A binder at this site faces a mixed chemical problem: it must cover oily side chains on helices, accommodate the charged groups among them, and pair with the exposed backbone of a short loop. The target is a HigA family addiction module antitoxin from an unclassified Terasakiella, possibly just one domain of it, and the binder is a nanobody. All structures and binding effects here are computed, and none has been measured.

Target sequence: MTQDIIRREDLHKIDFSDICDGGTLVPVHPGEIILEDFLKPLDMTPYRLAKELHVPVNRMTAIVNGERAVTVDTGMRLSKFFGTTVEFWLRLQNAYDMSVTKVDLSKITPCNETAIQ

Starting nanobody: QVQLQESGGGLVQPGGSLRLSCAASGLFFDAYAMGWFRQAPGKEREFVAMITGNGERTDYADSVKGRFTISRDNGKNTVYLQMDSLKPEDTAVYYCAAGVPKRSGDRLTILPKSWGQGTQVTVSS

The two are predicted to dock like this:
């Protein structure tokens, strides 16, 4: 069940609220979407998907297990095979990366402040 | 999960036209195939039309080919069914569905994950 956070944000269109029931969204790796929303309903293994996409089996199993990113190349293959847009897979991966990436920004000075010399 | 809401049903004379709309809420509209099914009284729900998430493939039940057209607007999260040359046998509750494409012989259908509530279409003099 979606919580209606989408009605009030222009920037929240990339949120995947179907994994969260009324609270803080939990980031989901694209591999979980591949497994739960595509493979299981179709009774298809990651092994067979790898063969259909013409990619190494270990790449596909790593993606499904959340250990490896969906690249543009893999996203294009998924979109052709499942009839999705390519952008869907890339948005999922980007959202996941943003949720788990930690960067120390303390040494970076905004450009407008460096001009105050 | 996607939530689906149909609209556009009603009463129409034979030979008339209706356009059904299905608004989707939630995420991933462009990942899912969308389709229409219908159920007449006393009959099982039957496939009518489908369109893939990227819009590149459509398919139809034989009984509606040439008369019905499915389309989608991913910018508005909406799928449409244009129904022309309506016949009394088209009378049914029409359901929007979202899911994954499924090949059945030479036809592409949907394995539904989510359903709308349905909208009544009645074709009668």
């Amino acid at each position: 069940m979606t919580q209606d956070i989408i009605r009030r944000e222009d920037l929240h269109k990339i949120d995947f609220s179907d994994i969260c029931d009324g609270g803080t969204l939990v980031p989901v790796h694209p591999g979980e979407i591949i497994l739960e929303d595509f493979l299981k309903p179709l009774d298809m293994t990651p092994y067979r998907l790898a063969k259909e996409l013409h990619v190494p089996v270990n790449r596909m199993t790593a993606i499904v297990n959340g250990e490896r990113a969906v690249t543009v190349d893999t996203g294009m293959r998924l979109s052709k095979f499942f009839g999705t847009t390519v952008e869907f897979w890339l948005r999922l991966q980007n959202a996941y990366d943003m949720s788990v990436t930690k960067v120390d920004l303390s040494k970076i000075t905004p450009c407008n402040e460096t001009a105050i010399q | 999960q996607v939530q689906l809401q149909e609209s556009g049903g009603g009463l129409v004379q034979p030979g008339g036209s209706l356009r059904l709309s299905c608004a989707a809420s939630g995420l991933f509209f462009d990942a899912y195939a969308m389709g229409w099914f219908r159920q007449a009284p006393g009959k099982e729900r039957e496939f009518v039309a489908m369109i893939t998430g990227n819009g590149e493939r459509t398919d139809y039940a034989d009984s509606v080919k040439g008369r019905f057209t499915i389309s989608r607007d991913n910018g508005k999260n909406t799928v449409y069914l244009q129904m022309d040359s309506l016949k009394p046998e088209d009378t049914a509750v029409y359901y929007c569905a979202a899911g994954v494409p499924k090949r059945s012989g030479d036809r592409l259908t949907i394995l539904p994950k989510s359903w709308g509530q349905g909208t009544q279409v009645t074709v009668s003099s």

Numbering is sequential along each chain and follows no antibody scheme. Every change is made in the nanobody and compared with the best design so far, initially the starting one. CDR1, CDR2 and CDR3 are its binding loops.

What does G26A do in CDR1?

Prediction: The design binds more weakly and has no reliable pose. The binder's Gly26 makes no steady contact with the target, so the contacts do not explain the loss.

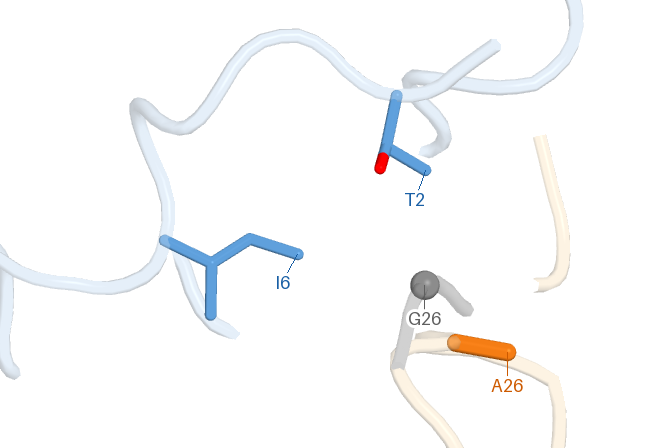
G26A overlaid on the earlier pose near target Thr2 and Ile6, with the old side chain gray, the new one orange and target residues blue. The close-ups each come from a single predicted structure, whose polar contacts are dashed; some don't hold up in repeat predictions, and the text doesn't count them.

How do G53E and N54K fare together in CDR2?

Prediction: Binding is reduced, and the pose becomes uncertain. In the starting design, both binder residues form backbone hydrogen bonds with target Gly83. Asn54 also lies against the target's Gly83–Thr85 loop and bonds to the Thr84 backbone. Long, charged side chains may disturb this close fit, though either change could be responsible.

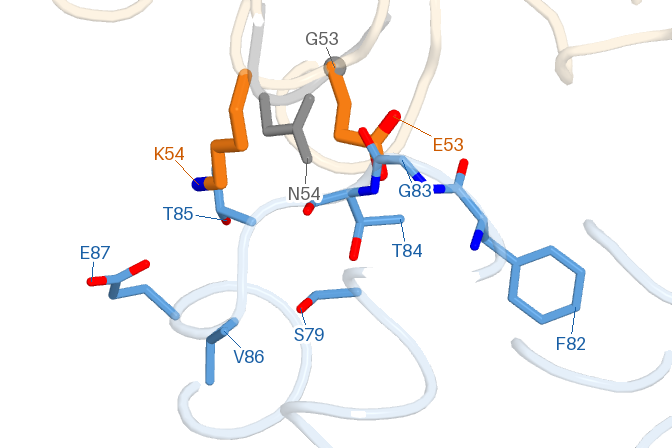
G53E and N54K overlaid on the earlier pose, beside target Gly83, Thr84 and Thr85.

What about L27V in CDR1 with T52S in CDR2?

Prediction: The effect is negative, with no dependable pose. The binder's Leu27 rests on target Asp15, and its Thr52 grazes target Gly83. Each change removes a carbon and may loosen packing, but their effects cannot be separated.

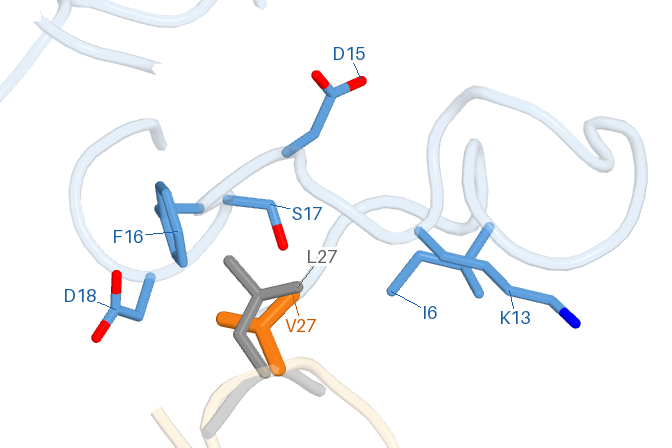
L27V overlaid on the earlier pose, near target Asp15 and Phe16.

What happens with V100W in CDR3?

Prediction: This design binds more weakly and cannot be placed with confidence. Val100 sits against the target's Phe38 and Leu42. Tryptophan is also hydrophobic, but its double ring may be too large for the space.

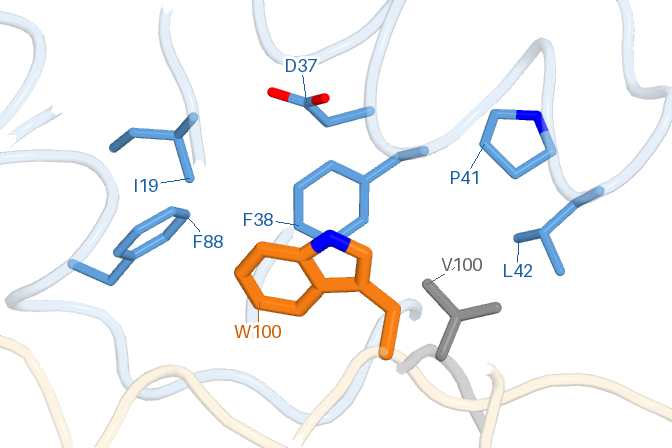
V100W with target Phe38, Pro41 and Leu42.

How does G53P affect CDR2?

Prediction: Binding is reduced, and no reliable pose emerges. Proline restricts the backbone and lacks an amide hydrogen, either of which could upset the hydrogen bond that Gly53 makes with target Gly83.

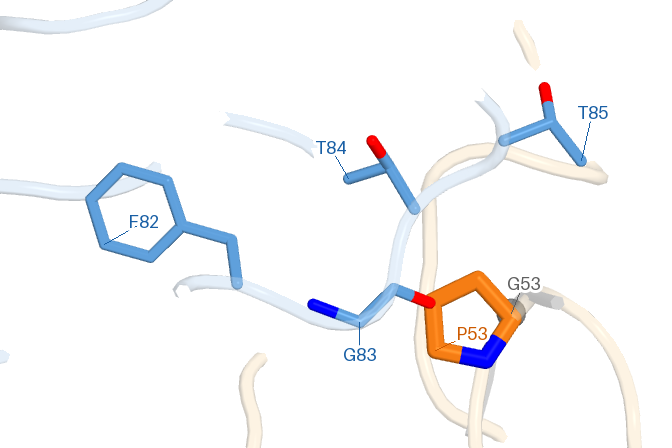
G53P overlaid on the earlier pose, beside target Phe82 and Gly83.

What follows from A31S in CDR1?

Prediction: The design binds more weakly, with its placement in doubt. Ala31 nestles against target Thr84 and Phe88. Serine adds a hydroxyl, which may crowd this spot or be buried without a partner.

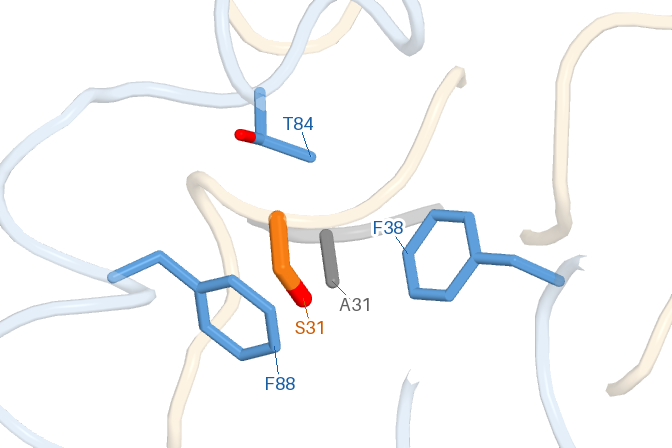
A31S with target Phe38, Thr84 and Phe88.

What does G26R do in CDR1?

Prediction: Binding is essentially unchanged. Unlike glycine, Arg26 brushes target Ser17, and the binder's Thr52 settles against target Gly83. These contacts bring no clear benefit, so Gly26 stays.

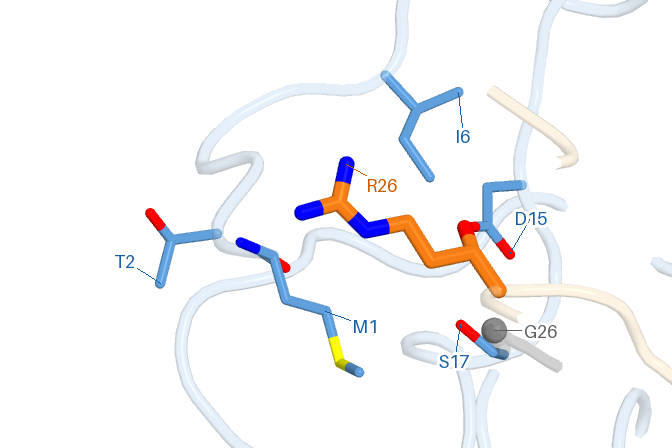
G26R with target Asp15 and Ser17.

And G26I at the same position?

Prediction: The effect is about neutral, although the pose is uncertain. Since arginine and isoleucine are both tolerated, neither crowding nor a strict need for glycine explains the alanine result. The starting design remains the best design so far.

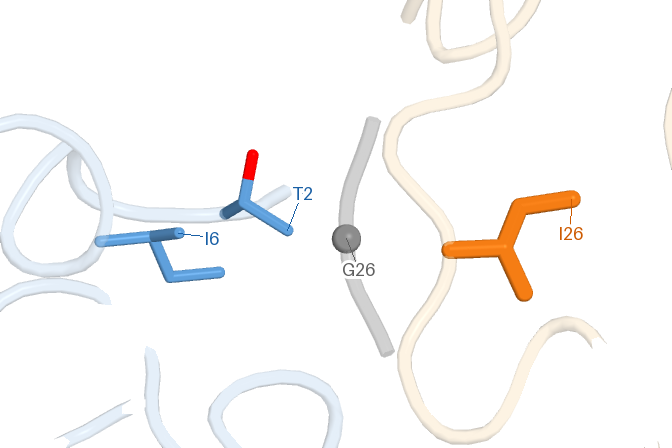
G26I overlaid on the earlier pose, near target Thr2 and Ile6.

How do D30A in CDR1 and N54K in CDR2 combine?

Prediction: Binding is reduced, with no trustworthy pose. Asp30 forms a salt bridge with target Arg91, and it lies against target Thr85 and hydrogen-bonds to it, backbone to backbone among other ways. Alanine has no carboxylate to offer, while lysine replaces the Asn54 amide beside the target loop. Either loss could matter.

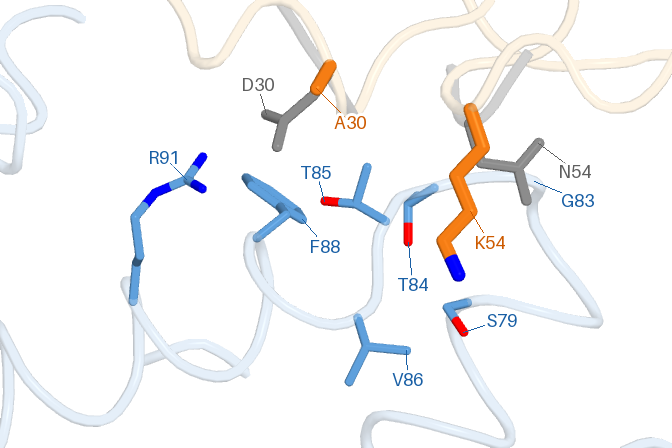
D30A and N54K overlaid on the earlier pose, with target Thr84, Thr85 and Arg91.

What happens with F28H in CDR1?

Prediction: The design binds much more tightly. Phe28 packs against the target's Phe16, Phe88 and Leu92. His28 keeps only the Phe88 contact but adds a hydrogen bond to target Arg91. A smaller, polar ring may suit this border between oily and charged surface. F28H is carried forward in the best design so far.

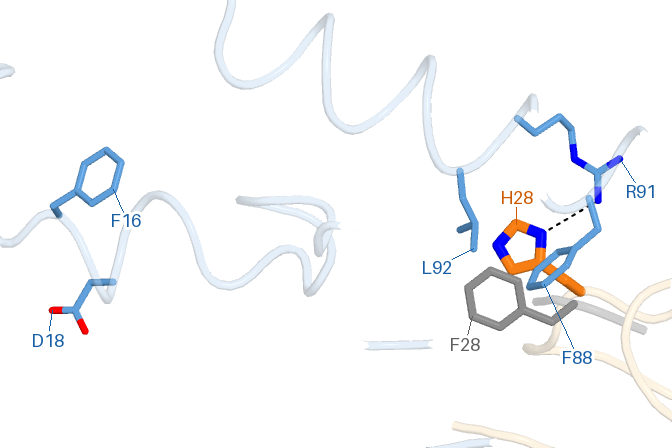
F28H with target Phe16, Phe88, Arg91 and Leu92.

What does S104T do in CDR3?

Prediction: Binding stays about the same, although the pose shifts. Neither serine nor threonine touches the target steadily, and Ser104 is retained.

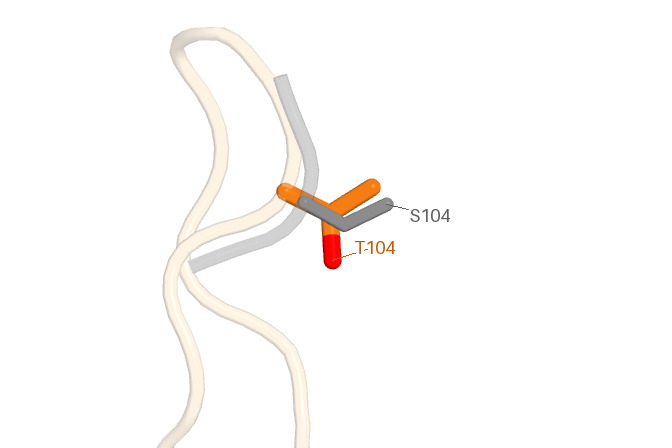
S104T, with no target residue close enough to draw.

How does D30Y fare in CDR1?

Prediction: The effect is strongly negative, and the pose is unresolved. Tyrosine removes the charge that pairs with target Arg91 and puts a bulky ring where Asp30 fits against target Thr85. Both could contribute.

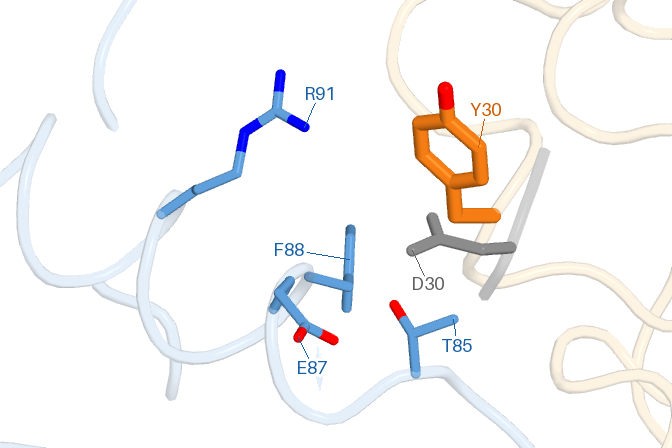
D30Y with target Thr85, Phe88 and Arg91.

What about D30Q?

Prediction: This design binds far more weakly and has no reliable pose. Glutamine can form hydrogen bonds, but it is neutral and longer than aspartate. Together with tyrosine, it suggests that target Thr85 and Arg91 favor a short, negatively charged partner.

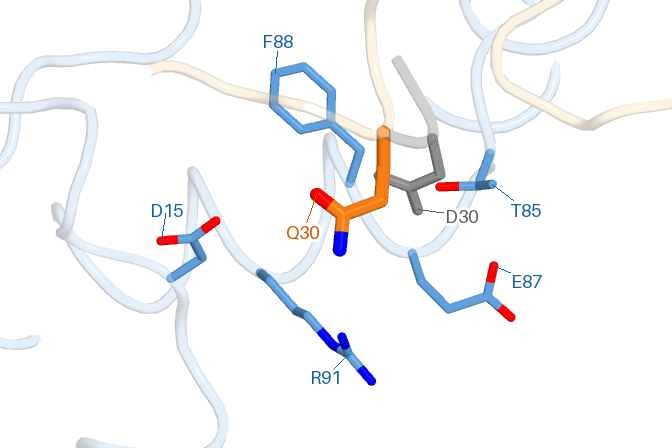
D30Q with target Thr85, Glu87 and Arg91.

What comes of N54R in CDR2 with L111F in CDR3?

Prediction: Binding is greatly reduced, and placement is uncertain. Arginine replaces the compact Asn54 at the target's Gly83–Thr85 loop, while phenylalanine replaces the leucine resting on target Pro41. Both add bulk at existing contacts, so neither can be singled out.

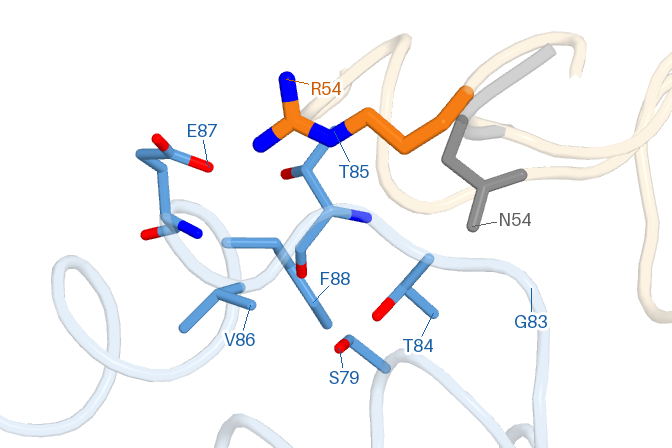
N54R overlaid on the earlier pose, beside target Gly83, Thr84 and Thr85.

How do R57N in CDR2 and T109G in CDR3 fare together?

Prediction: Binding is improved. Neither position holds a steady contact with the target before or after, so contacts cannot explain the gain. Altered loop shape or charge is possible, but neither change can be credited alone. Both join F28H in the best design so far.

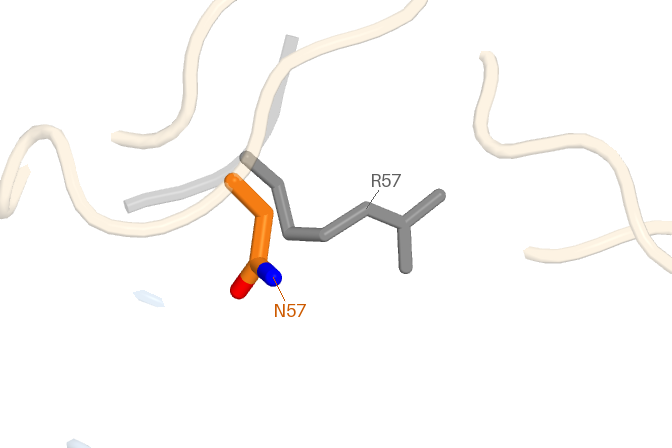
R57N, with no target residue close enough to draw.

What does N54S do in CDR2?

Prediction: The design binds more weakly. Ser54 keeps the backbone hydrogen bond with target Gly83, but loses the bond to the Thr84 backbone and the packing along the target loop. This single change suggests that the asparagine side chain itself matters, so Asn54 stays.

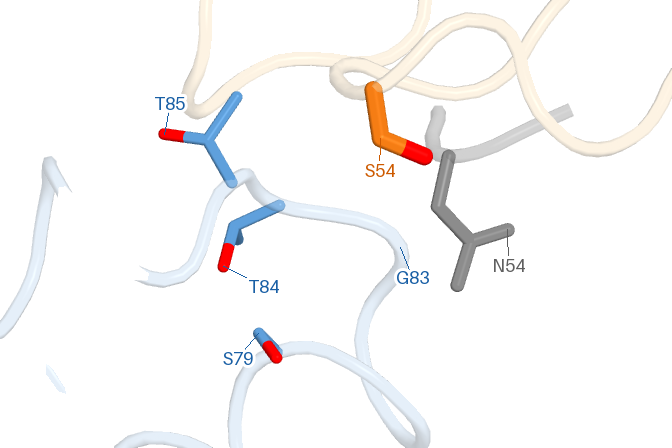
N54S with target Gly83, Thr84 and Thr85.

What happens with A31G in CDR1?

Prediction: The design binds more tightly. In the best design so far, Ala31 packs against target Phe88. Gly31 only skims target Phe38, Thr84 and Phe88, while the binder's neighboring Tyr32 gains contact with Phe88. Removing the methyl may let that ring settle closer, which would fit the predicted loss with the larger serine. A31G is kept.

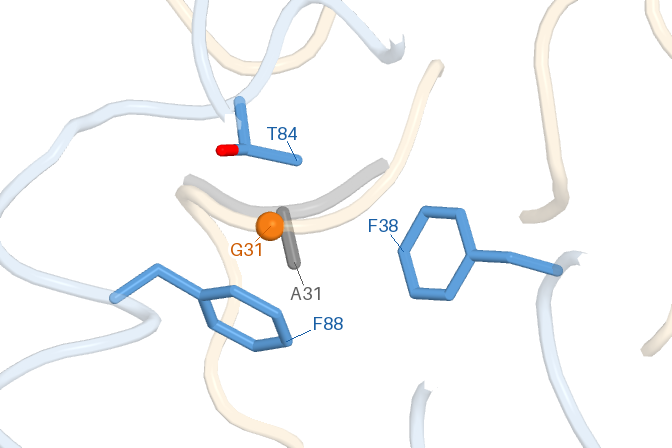
A31G with target Phe38, Thr84 and Phe88.

The best design overall carries F28H, A31G, R57N and T109G. It is predicted to bind much more tightly than the starting nanobody, with moderate confidence in the modelled interface.

Its sequence: QVQLQESGGGLVQPGGSLRLSCAASGLHFDGYAMGWFRQAPGKEREFVAMITGNGENTDYADSVKGRFTISRDNGKNTVYLQMDSLKPEDTAVYYCAAGVPKRSGDRLGILPKSWGQGTQVTVSS

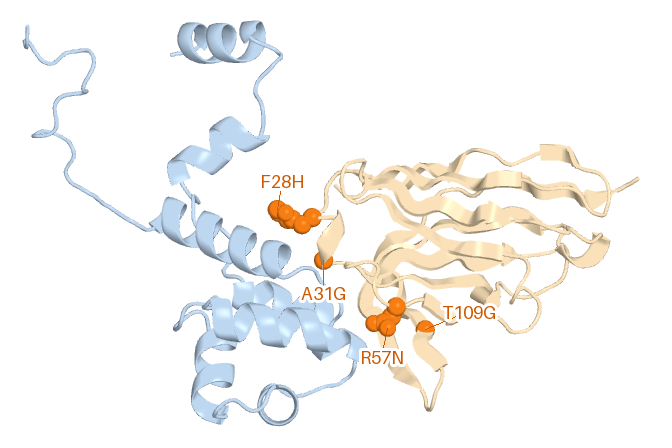
The whole final complex, with the target pale blue, the binder pale orange and the side chains that differ from the start as orange spheres.

What does this target want from a binder? In CDR1, the predictions favor a short acid, Asp30, facing target Thr85 and Arg91, and histidine over phenylalanine at position 28. In the final model, His28 lies against target Phe88 and Leu92 without its earlier bond to Arg91, so that bond may not be the whole explanation. Glycine is favored at position 31, beside a Tyr32 that covers target Phe38 and Phe88 and hydrogen-bonds to target Asp37.

In CDR2, the predictions favor keeping Gly53 and Asn54 for backbone pairing with target Gly83, with the asparagine amide lying along the loop and Thr52 packed alongside. In CDR3, the modestly sized hydrophobes Val100 and Leu111 cover target Phe38, Pro41 and Leu42. The binder's Lys102 also rests on Leu42 and its Lys113 forms a salt bridge with Asp37, though neither is varied here. Asn57 and Gly109 are favored as a pair, for reasons that remain unclear.

The predictions argue against neutral replacements for Asp30, serine at position 31 or 54, proline at 53 and tryptophan at 100. Long, charged side chains at 53 and 54 also fare poorly, but that evidence comes only from combined changes.